The target is a DUF4325 domain-containing protein from Spiribacter, possibly just one domain of it. The site is a mostly helical surface where acidic and basic side chains sit among hydrophobic ones, bordered by loops and a bit of strand. Every structure and every statement about binding here comes from computational prediction, not from measurement.

Target sequence: MTSAIKPEGSDLASRATGAALRESIEQSARDDGLATVDLSGVQTLAESFADEAFGVLALRHGVDWVVEHVEFHGASEAVLTTIARVIDRRYPVEVA

The binder is an antibody Fv, starting from: VH: EVQLQESGPSLVKPSQTLSLTCSVTGDGVRSISWSWIRKFPGNKLEYMGYIIYNLLTVYHPSLKSRISITRDTSKNQHYLQLSSVTTEDTATYYCANLVLIYWGEGTLVTVSA VL: DIVLTQSPATLSVTPGDSVSLSCRASQSVSNYLHWYQQKSHESPRLLIKYASTLQSGIPSRFSGSGSGTDFTLSINSVETEDFGMYFCQQDYGVLATFGGGTKLEIK

Backbone model:
């Protein structure tokens, strides 16, 4: 059973911590075939963090890979919308 | 490239339900979210709502009681249903991705008796 | 609702003129303000994202400026293919909204 990845803090804003989350997602997908990301404590999600964690993820692996290997848990409407926006802004104008 | 195409009736009677389909083709479906927008006579644009994968739908508050946006992943299609239409719903309807980079060609829907 | 007010409603110019189009937001949208062009019988086309970033493939005569509530689209030396409607759009909030548009027409 995969353990959920829960980013620290309720206000996620830095690209460095976004990159760390992306790397954890990639490792969990590699090890377990699925990454579960627990966003239930997140109050604010900066687009810079979201882009580094999820936008770059989609750029590296493709959107289909993200849909197949990443589950989101507990995310608010605003947080899910921000994630979807950063993914869409990279597709298809940015290629790895 | 991604290509979007709206299809459905061009004429709908008042009180009926407007049903439109957006078909997505091209180099795989790379977006997890899709939108519907309409342009009224007089060039006013309205963002009607969007669907994020199977997780979330968000609708314009003025439409919330009569709009439904759904998807069929196996067909790469997204659907708009707008119930109880009036002549005020006459518009050109577009599908697009969430951030409005890729747009369908648009389809004019006239609501008239 | 975040209301975007565009001015002027219509701008009549001769090719070669330089013009500026205004978009004012009812509350701050930071830099989440985007500009679209729509020509007759076409779908909208993204010109400027994030207030000032030129979209790939858009001619450099287009530029954007502003942040917060006051934004400007500038066209340096208007060309005949530039005539049409111009819309601003914000997605700072969960639901995006559009301005009422500016029609750029030949004098």
């Amino acid at each position: 059973m995969t353990s959920a990845i829960k980013p620290e803090g309720s206000d996620l804003a830095s690209r460095a911590t976004g990159a760390a989350l992306r790397e954890s997602i990639e490792q969990s997908a590699r090890d377990d075939g699925l990454a579960t990301v627990d966003l239930s404590g997140v109050q604010t999600l900066a687009e810079s963090f979201a882009d580094e964690a999820f936008g770059v993820l989609a750029l590296r692996h493709g959107v289909d890979w993200v849909v197949e290997h990443v589950e989101f848990h507990g995310a608010s409407e605003a947080v899910l919308t921000t994630i979807a926006r950063v993914i869409d802004r990279r597709y298809p104008v940015e290629v790895a | 490239e991604v290509q979007l195409q709206e299809s459905g009736p061009s004429l709908v009677k008042p009180s009926q339900t407007l049903s439109l389909t957006c078909s997505v083709t091209g180099d795989g479906v790379r977006s997890i979210s899709w939108s519907w927008i309409r342009k009224f006579p007089g060039n006013k644009l309205e963002y009607m709502g969007y669907i994020i994968y199977n997780l979330l739908t968000v609708y314009h508050p003025s439409l919330k009681s009569r709009i439904s946006i759904t998807r069929d992943t196996s067909k790469n299609q997204h659907y708009l249903q707008l119930s109880s239409v009036t002549t005020e719903d006459t518009a050109t309807y577009y599908c697009a991705n969430l951030v409005l980079i890729y747009w369908g060609e648009g389809t004019l829907v006239t609501v008239s008796a | 609702d975040i209301v975007l007010t565009q001015s002027p409603a219509t701008l009549s110019v001769t090719p070669g003129d330089s013009v500026s189009l205004s978009c004012r937001a009812s509350q701050s949208v930071s830099n989440y303000l985007h500009w679209y062009q729509q020509k007759s019988h076409e779908s909208p086309r993204l010109l400027i994202k994030y207030a000032s970033t030129l979209q790939s493939g858009i001619p450099s005569r287009f530029s954007g400026s502003g942040s917060g509530t006051d934004f400007t689209l500038s066209i340096n030396s208007v060309e005949t293919e530039d005539f049409g409607m111009y819309f601003c759009q914000q997605d700072y909030g969960v639901l995006a909204t559009f301005g009422g548009g500016t029609k750029l027409e030949i004098k």

Numbering runs sequentially along each chain. Antibody residues are marked HC (heavy chain) or LC (light chain), and unmarked residues belong to the target. At the outset, HC CDR1 lies near Asp88 and Tyr91, and HC CDR2 covers Val67 and the helix from Glu77 to Ala84. HC CDR3 meets Arg85, Asp88 and Arg89, while the light chain reaches both arginines and Glu47.

The first candidate is HC R30Y + I32L + Y53G + L56M, and predicted affinity is about maintained. In CDR1, HC Tyr30 loses the arginine's backbone hydrogen bond to Tyr91, and HC Leu32 packs against Val63, Asp88 and Tyr91 instead of Ala84 and Ile87. In CDR2, HC Gly53 gives up Val67, while HC Met56 covers Glu77 and Leu80 as leucine did. New hydrogen bonds from HC Asp27 and HC Ser31 may offset the losses. The starting design stays.

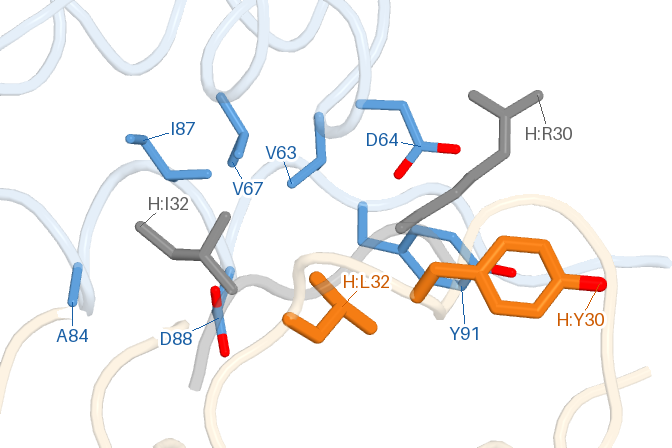
HC I32L and R30Y near Val63, Asp88 and Tyr91, with old side chains in gray, new ones in orange and target residues in blue. Only one of the repeated predictions is pictured each time, with dashes for its possible hydrogen bonds; only those that persist from model to model count as bonds in the text.

Introducing HC G28E + R30Q + LC D91E is predicted to raise binding. HC Glu28 loses glycine's backbone bond to Tyr91, but HC Gln30 keeps its own and adds packing there. In LC CDR3, Asp91 formed a salt bridge with Arg89 alone, whereas LC Glu91, one carbon longer, pairs with both Arg85 and Arg89. That reach plausibly outweighs its closeness to the like-charged Glu47. All three mutations carry forward.

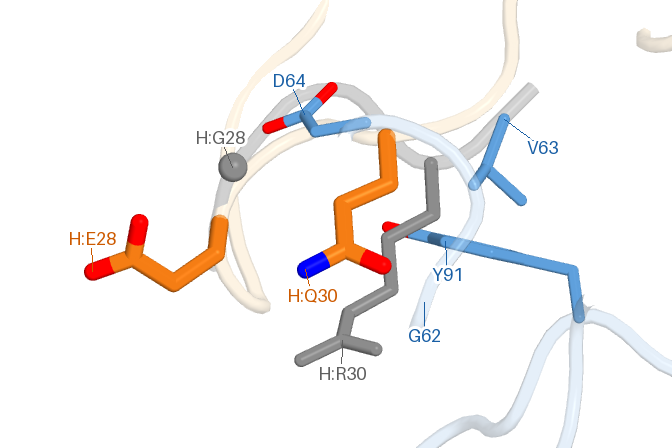
HC R30Q and G28E beside Val63, Asp64 and Tyr91.

The modelled effect of HC L55Q + N97G + L98Y is strongly detrimental. HC Leu55 and HC Asn97 made only glancing contacts, and their replacements add nothing firm. HC Leu98, in CDR3, lay against Ala84 and Arg85 with its backbone bonded to Asp88. Tyrosine packs on Arg85 and Asp88 but loses Ala84 and that bond, suggesting that the ring fits poorly against the helix.

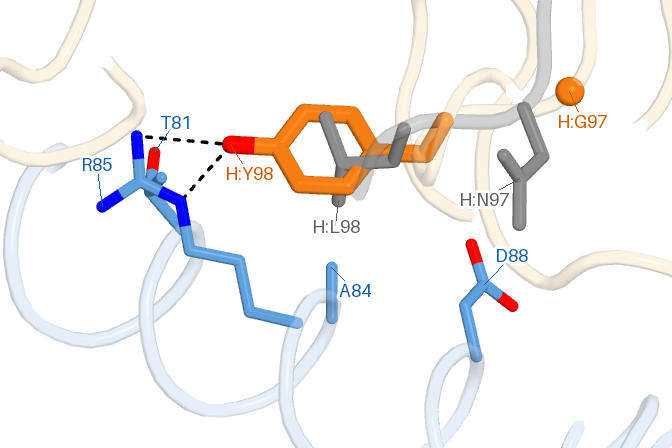
HC L98Y and N97G with Ala84, Arg85 and Asp88.

With HC Y53F + LC Y32F + Y50W, the predicted interface is worse than that of the best design so far. HC Phe53 keeps Val67 and adds Phe72, and LC Phe32 still rests on Glu47. The clearest loss is in LC CDR2, where Tyr50 hydrogen-bonded to both Glu47 and Arg89. Tryptophan packs against Arg89 but makes neither bond, lacking a hydroxyl that can both donate and accept.

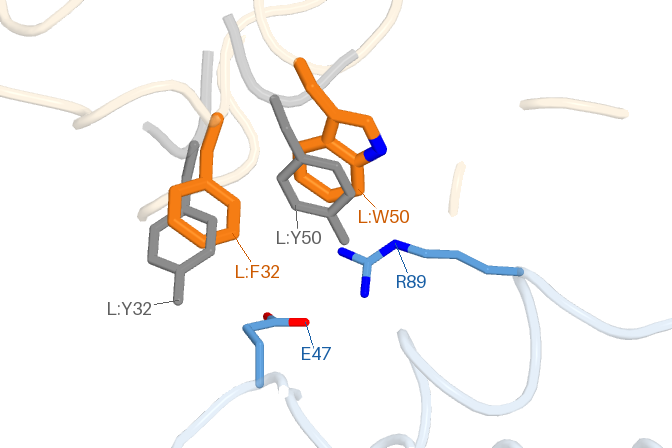
LC Y50W and Y32F next to Glu47 and Arg89.

Next is HC Q30V + Y50N + Y53I + L98R, and predicted affinity drops sharply. HC Val30 trades Tyr91 for Val63, and HC Ile53 trades Val67 for Phe72. The short HC Asn50 loses tyrosine's hydrogen bond and packing with Thr81. HC Arg98 replaces leucine's helix contacts with a positive charge beside Arg85, a likely repulsion, and the whole antibody shifts.

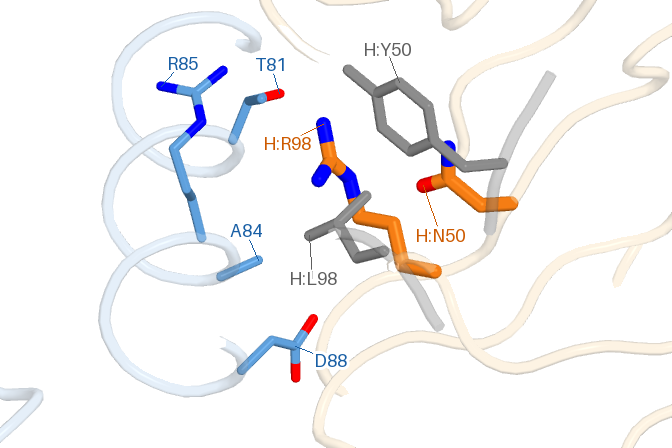
HC L98R and Y50N facing Thr81, Ala84, Arg85 and Asp88.

Introducing HC V29T + Q30R + I32G + I101T is expected to strengthen binding. The restored HC Arg30 bonds through its backbone to Asp64, where glutamine bonded to Tyr91, and HC Gly32 gives up isoleucine's packing on Val63. HC Thr29 only brushes the target, and HC Thr101 has no steady contact. The notable gain is at the unchanged HC Glu28, which now packs on Gly62 and hydrogen-bonds to the backbone of Val63 and Asp64. Glycine's flexibility may let CDR1 settle this way, though no candidate isolates it. This becomes the best design so far.

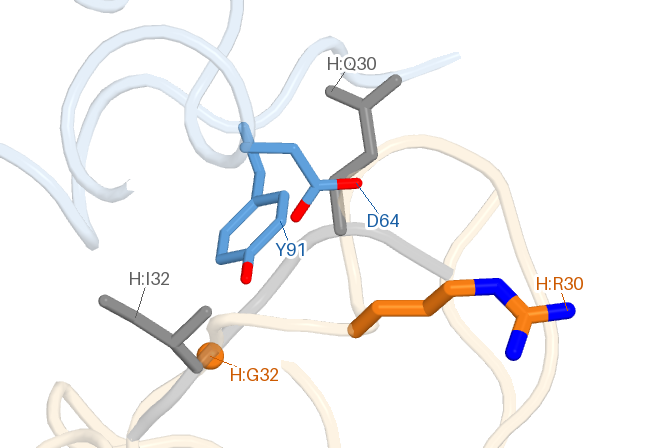
HC Q30R and I32G near Asp64 and Tyr91, with the old binder laid onto the new pose.

The effect of HC L98H + LC Y50E on predicted binding is severely detrimental. No reliable binding arrangement emerges, so only the old contacts offer clues. Histidine puts a polar ring where HC Leu98 packed on Ala84, Arg85 and Asp88. Glutamate removes the hydrogen bonding of LC Tyr50 and could bring a negative charge close to Glu47.

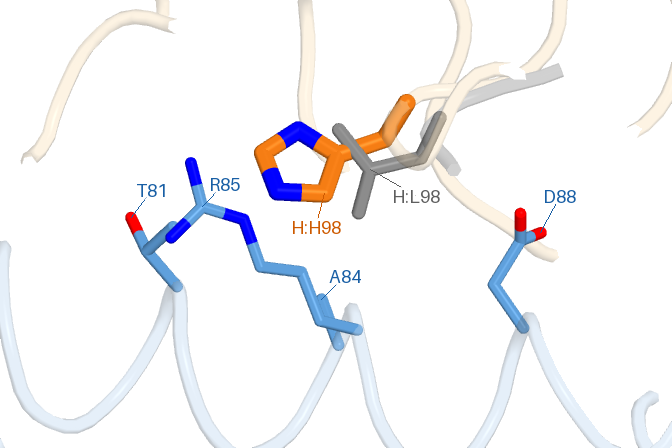
HC L98H with Ala84, Arg85 and Asp88, the variant laid onto the earlier design's pose.

For HC Y53R + N97Q + Y102T + LC Y50I, the computed interface is far worse than that of the best design so far. This candidate cannot be placed with confidence either. It changes four contacts at once: HC Tyr53 on hydrophobic Val67 and Ala84, HC Asn97 bonded to Asp88, HC Tyr102 bonded to the Pro92 backbone, and LC Tyr50 between Glu47 and Arg89. Their shares of the damage cannot be separated.

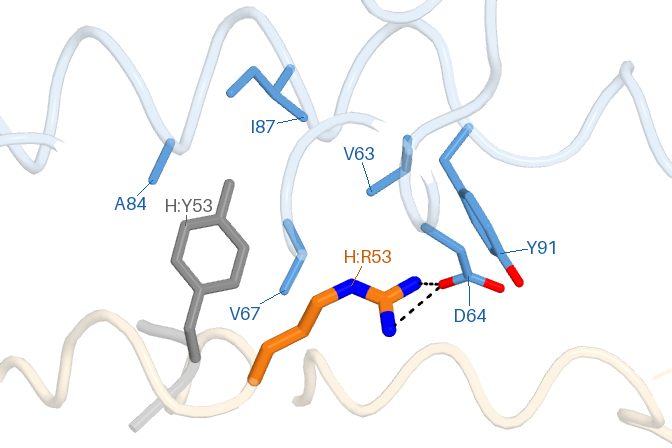
HC Y53R near Val67, Ala84 and Ile87.

With HC I52L + Y102N + LC G93L, predicted affinity worsens. HC Leu52 keeps Ala84 but moves from Thr81 to Leu80, and HC Asn102 loses tyrosine's bond to Pro92. LC Leu93 retains glycine's backbone bond to Arg85 without adding packing. HC Glu28 also lets go of Gly62, Val63 and Asp64, which may matter as much as the local changes.

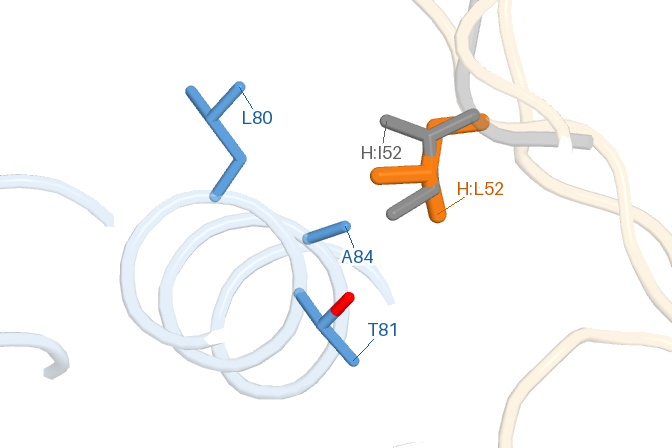
HC I52L against Leu80, Thr81 and Ala84.

Introducing HC I52Y + LC E91D is predicted to lower binding greatly. HC Tyr52 keeps Ala84 but loses Thr81. LC Asp91 still touches Arg85 but drops the salt bridge to Arg89. Aspartate made that bridge in the starting design, so its shorter reach may leave little tolerance for changes in pose. The HC Glu28 contacts go too.

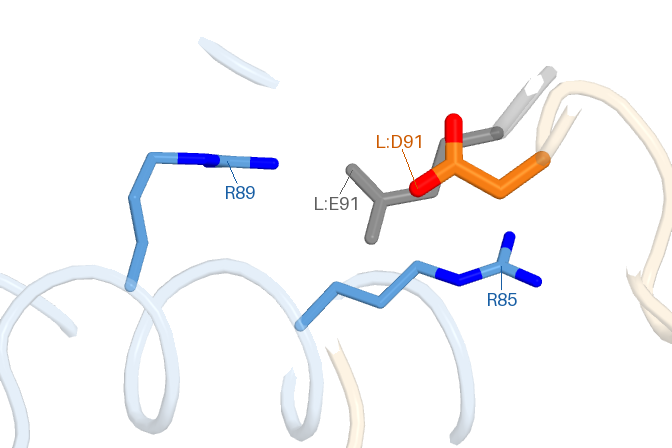
LC E91D beside Arg85 and Arg89.

The computed effect of HC L98V + LC Y32R is a large loss of binding. HC Val98 keeps the backbone bond to Asp88 but none of leucine's packing, so being hydrophobic seems insufficient without the length. In LC CDR1, arginine turns tyrosine's packing on Glu47 into a salt bridge, but it also sits near Arg85 and Arg89, which probably repel it. HC Glu28 again loses its hold.

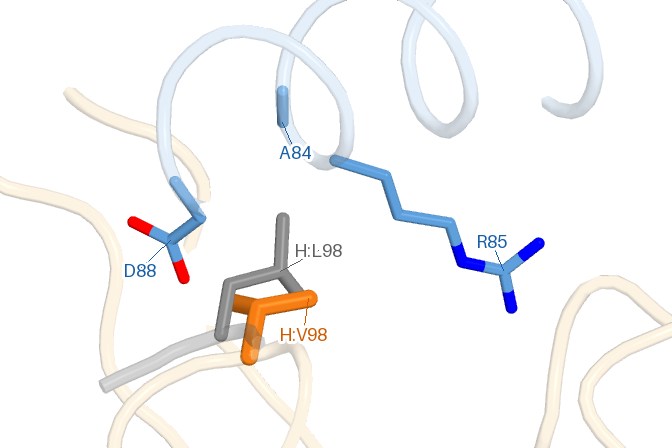
HC L98V with Ala84, Arg85 and Asp88.

For HC Y53F + L55G, the predicted interface is better than that of the best design so far. HC Tyr53 touched Val67 and Ala84, and phenylalanine adds Phe72 and Ile83, a hydrophobic patch that should suit a ring with no hydroxyl to bury. HC Gly55 gives up Leu80, which HC Ile52 picks up in exchange for Thr81. HC Y53F appeared earlier in a weaker candidate, so either the light-chain mutations masked its benefit or it needs these surroundings. Both mutations are kept.

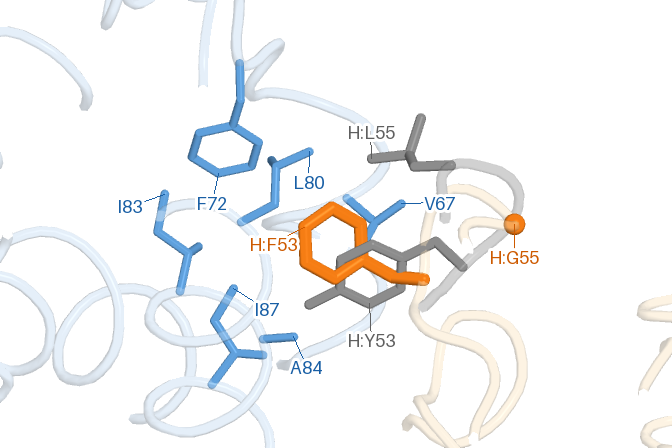
HC Y53F and L55G among Val67, Phe72, Leu80, Ile83 and Ala84.

Next comes HC R30N + G32V + Y102N + LC Y50R, and predicted affinity falls. HC Asn30 loses arginine's backbone bond to Asp64 and a salt bridge to Glu68. HC Val32 and HC Asn102 only graze the target, as their predecessors did, and HC Glu28 detaches from Gly62, Val63 and Asp64. LC Arg50 pairs with Glu47 but crowds Arg89 with like charge, where neutral tyrosine bonded to both.

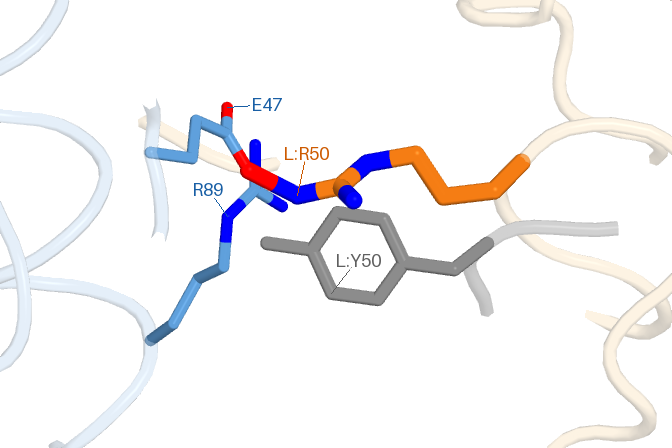
LC Y50R with Glu47 and Arg89.

Introducing HC T29Y + V99Q + LC E91D is expected to weaken binding substantially. HC Tyr29 packs on Val63 and Tyr91, more than threonine managed. In CDR3, HC Gln99 swaps valine's packing on Arg85 for a hydrogen bond to its backbone. LC Asp91, however, loses both of glutamate's salt bridges and its packing on Arg85, a likely cost. The pose shifts, and the HC Glu28 bonds disappear.

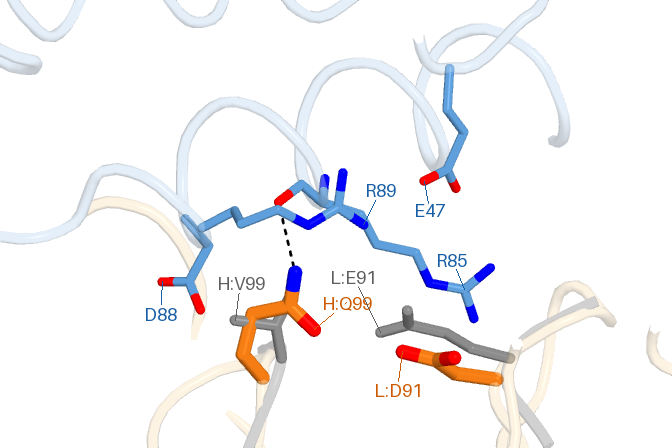
HC V99Q and LC E91D around Arg85, Asp88 and Arg89.

The predicted effect of HC D27W + G32E is detrimental. HC Trp27 packs on Tyr91 and Pro92, where aspartate hardly made contact. HC Glu32, though, puts a negative charge near Asp88 where glycine had no side chain. That probable repulsion comes with HC Glu28 losing Gly62 and Val63, and HC Val2 losing Tyr91.

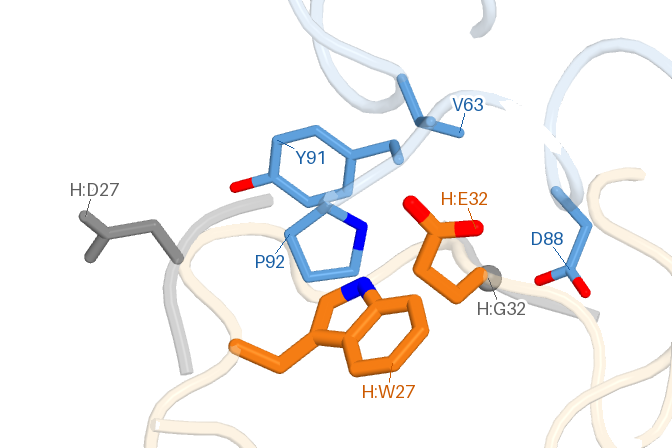
HC G32E and D27W near Val63, Asp88, Tyr91 and Pro92.

With HC F53Y + L98Q + LC Y32I, the modelled interface is much worse than that of the best design so far. HC Tyr53 loses Phe72 and Ile83. HC Gln98 keeps leucine's contacts and adds a bond to the Thr81 backbone, while LC Ile32 still touches Glu47. Those local changes do not fully explain so large a drop, though LC Glu91 and LC Gly93 also lose their backbone bonds to Arg85.

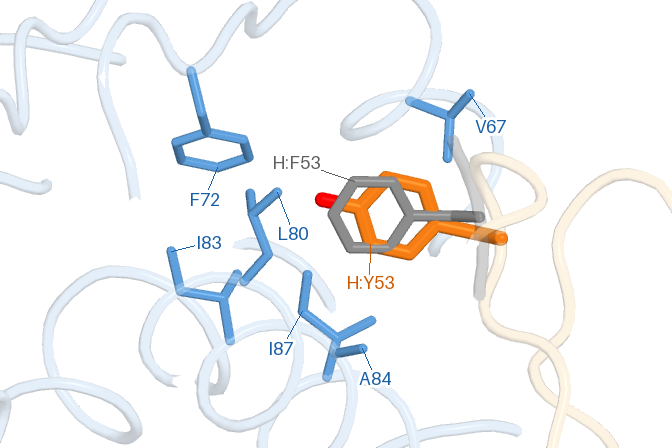
HC F53Y with Val67, Phe72, Ile83 and Ala84.

The best design overall is the one completed by HC Y53F + L55G. It differs from the start by HC G28E + V29T + I32G + Y53F + L55G + I101T + LC D91E, and it is predicted to bind far better, with a confidently modelled interface.

Final sequence: VH: EVQLQESGPSLVKPSQTLSLTCSVTGDETRSGSWSWIRKFPGNKLEYMGYIIFNGLTVYHPSLKSRISITRDTSKNQHYLQLSSVTTEDTATYYCANLVLTYWGEGTLVTVSA VL: DIVLTQSPATLSVTPGDSVSLSCRASQSVSNYLHWYQQKSHESPRLLIKYASTLQSGIPSRFSGSGSGTDFTLSINSVETEDFGMYFCQQEYGVLATFGGGTKLEIK

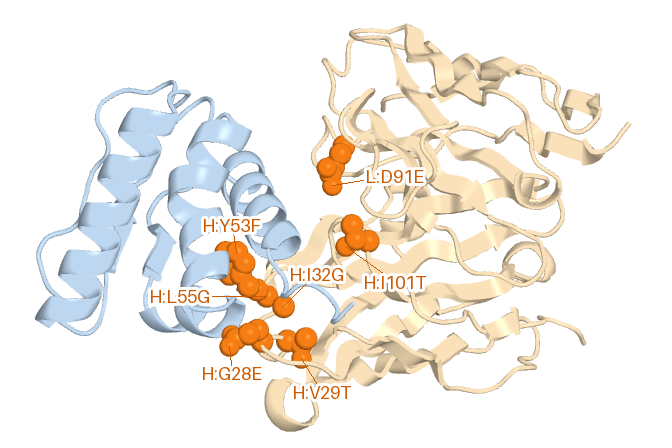
The final complex, with the target in pale blue, the binder in pale orange and side chains that differ from the start as orange spheres.

The predictions favor a binder that holds the Ala84 to Arg89 stretch of helix from both chains. That means aliphatic HC Leu98 and HC Val99 lying along it, HC Asn97 hydrogen-bonding to Asp88, and a long acidic side chain, LC Glu91, reaching Arg85 and Arg89. Where Glu47 and Arg89 meet, they favor neutral tyrosines, with LC Tyr50 bonding to both and LC Tyr32 packing on Glu47.

In HC CDR2, the preferred residues are Phe53 for the hydrophobic patch, alongside Gly55 and Ile52, and Tyr50 for its hydrogen bond to the target's Thr81. In HC CDR1, the best arrangement has glycine at position 32, HC Glu28 bonded to the backbone of Val63 and Asp64, and HC Arg30 paired with Glu68.

The predictions disfavor positive charge near Arg85 and Arg89, negative charge near Asp88, and shortening LC Glu91. Every candidate that replaces HC Leu98 fares far worse, and every one that replaces LC Tyr50 also declines. Since mutations always come in groups, these recurring patterns are firmer guides than any single comparison.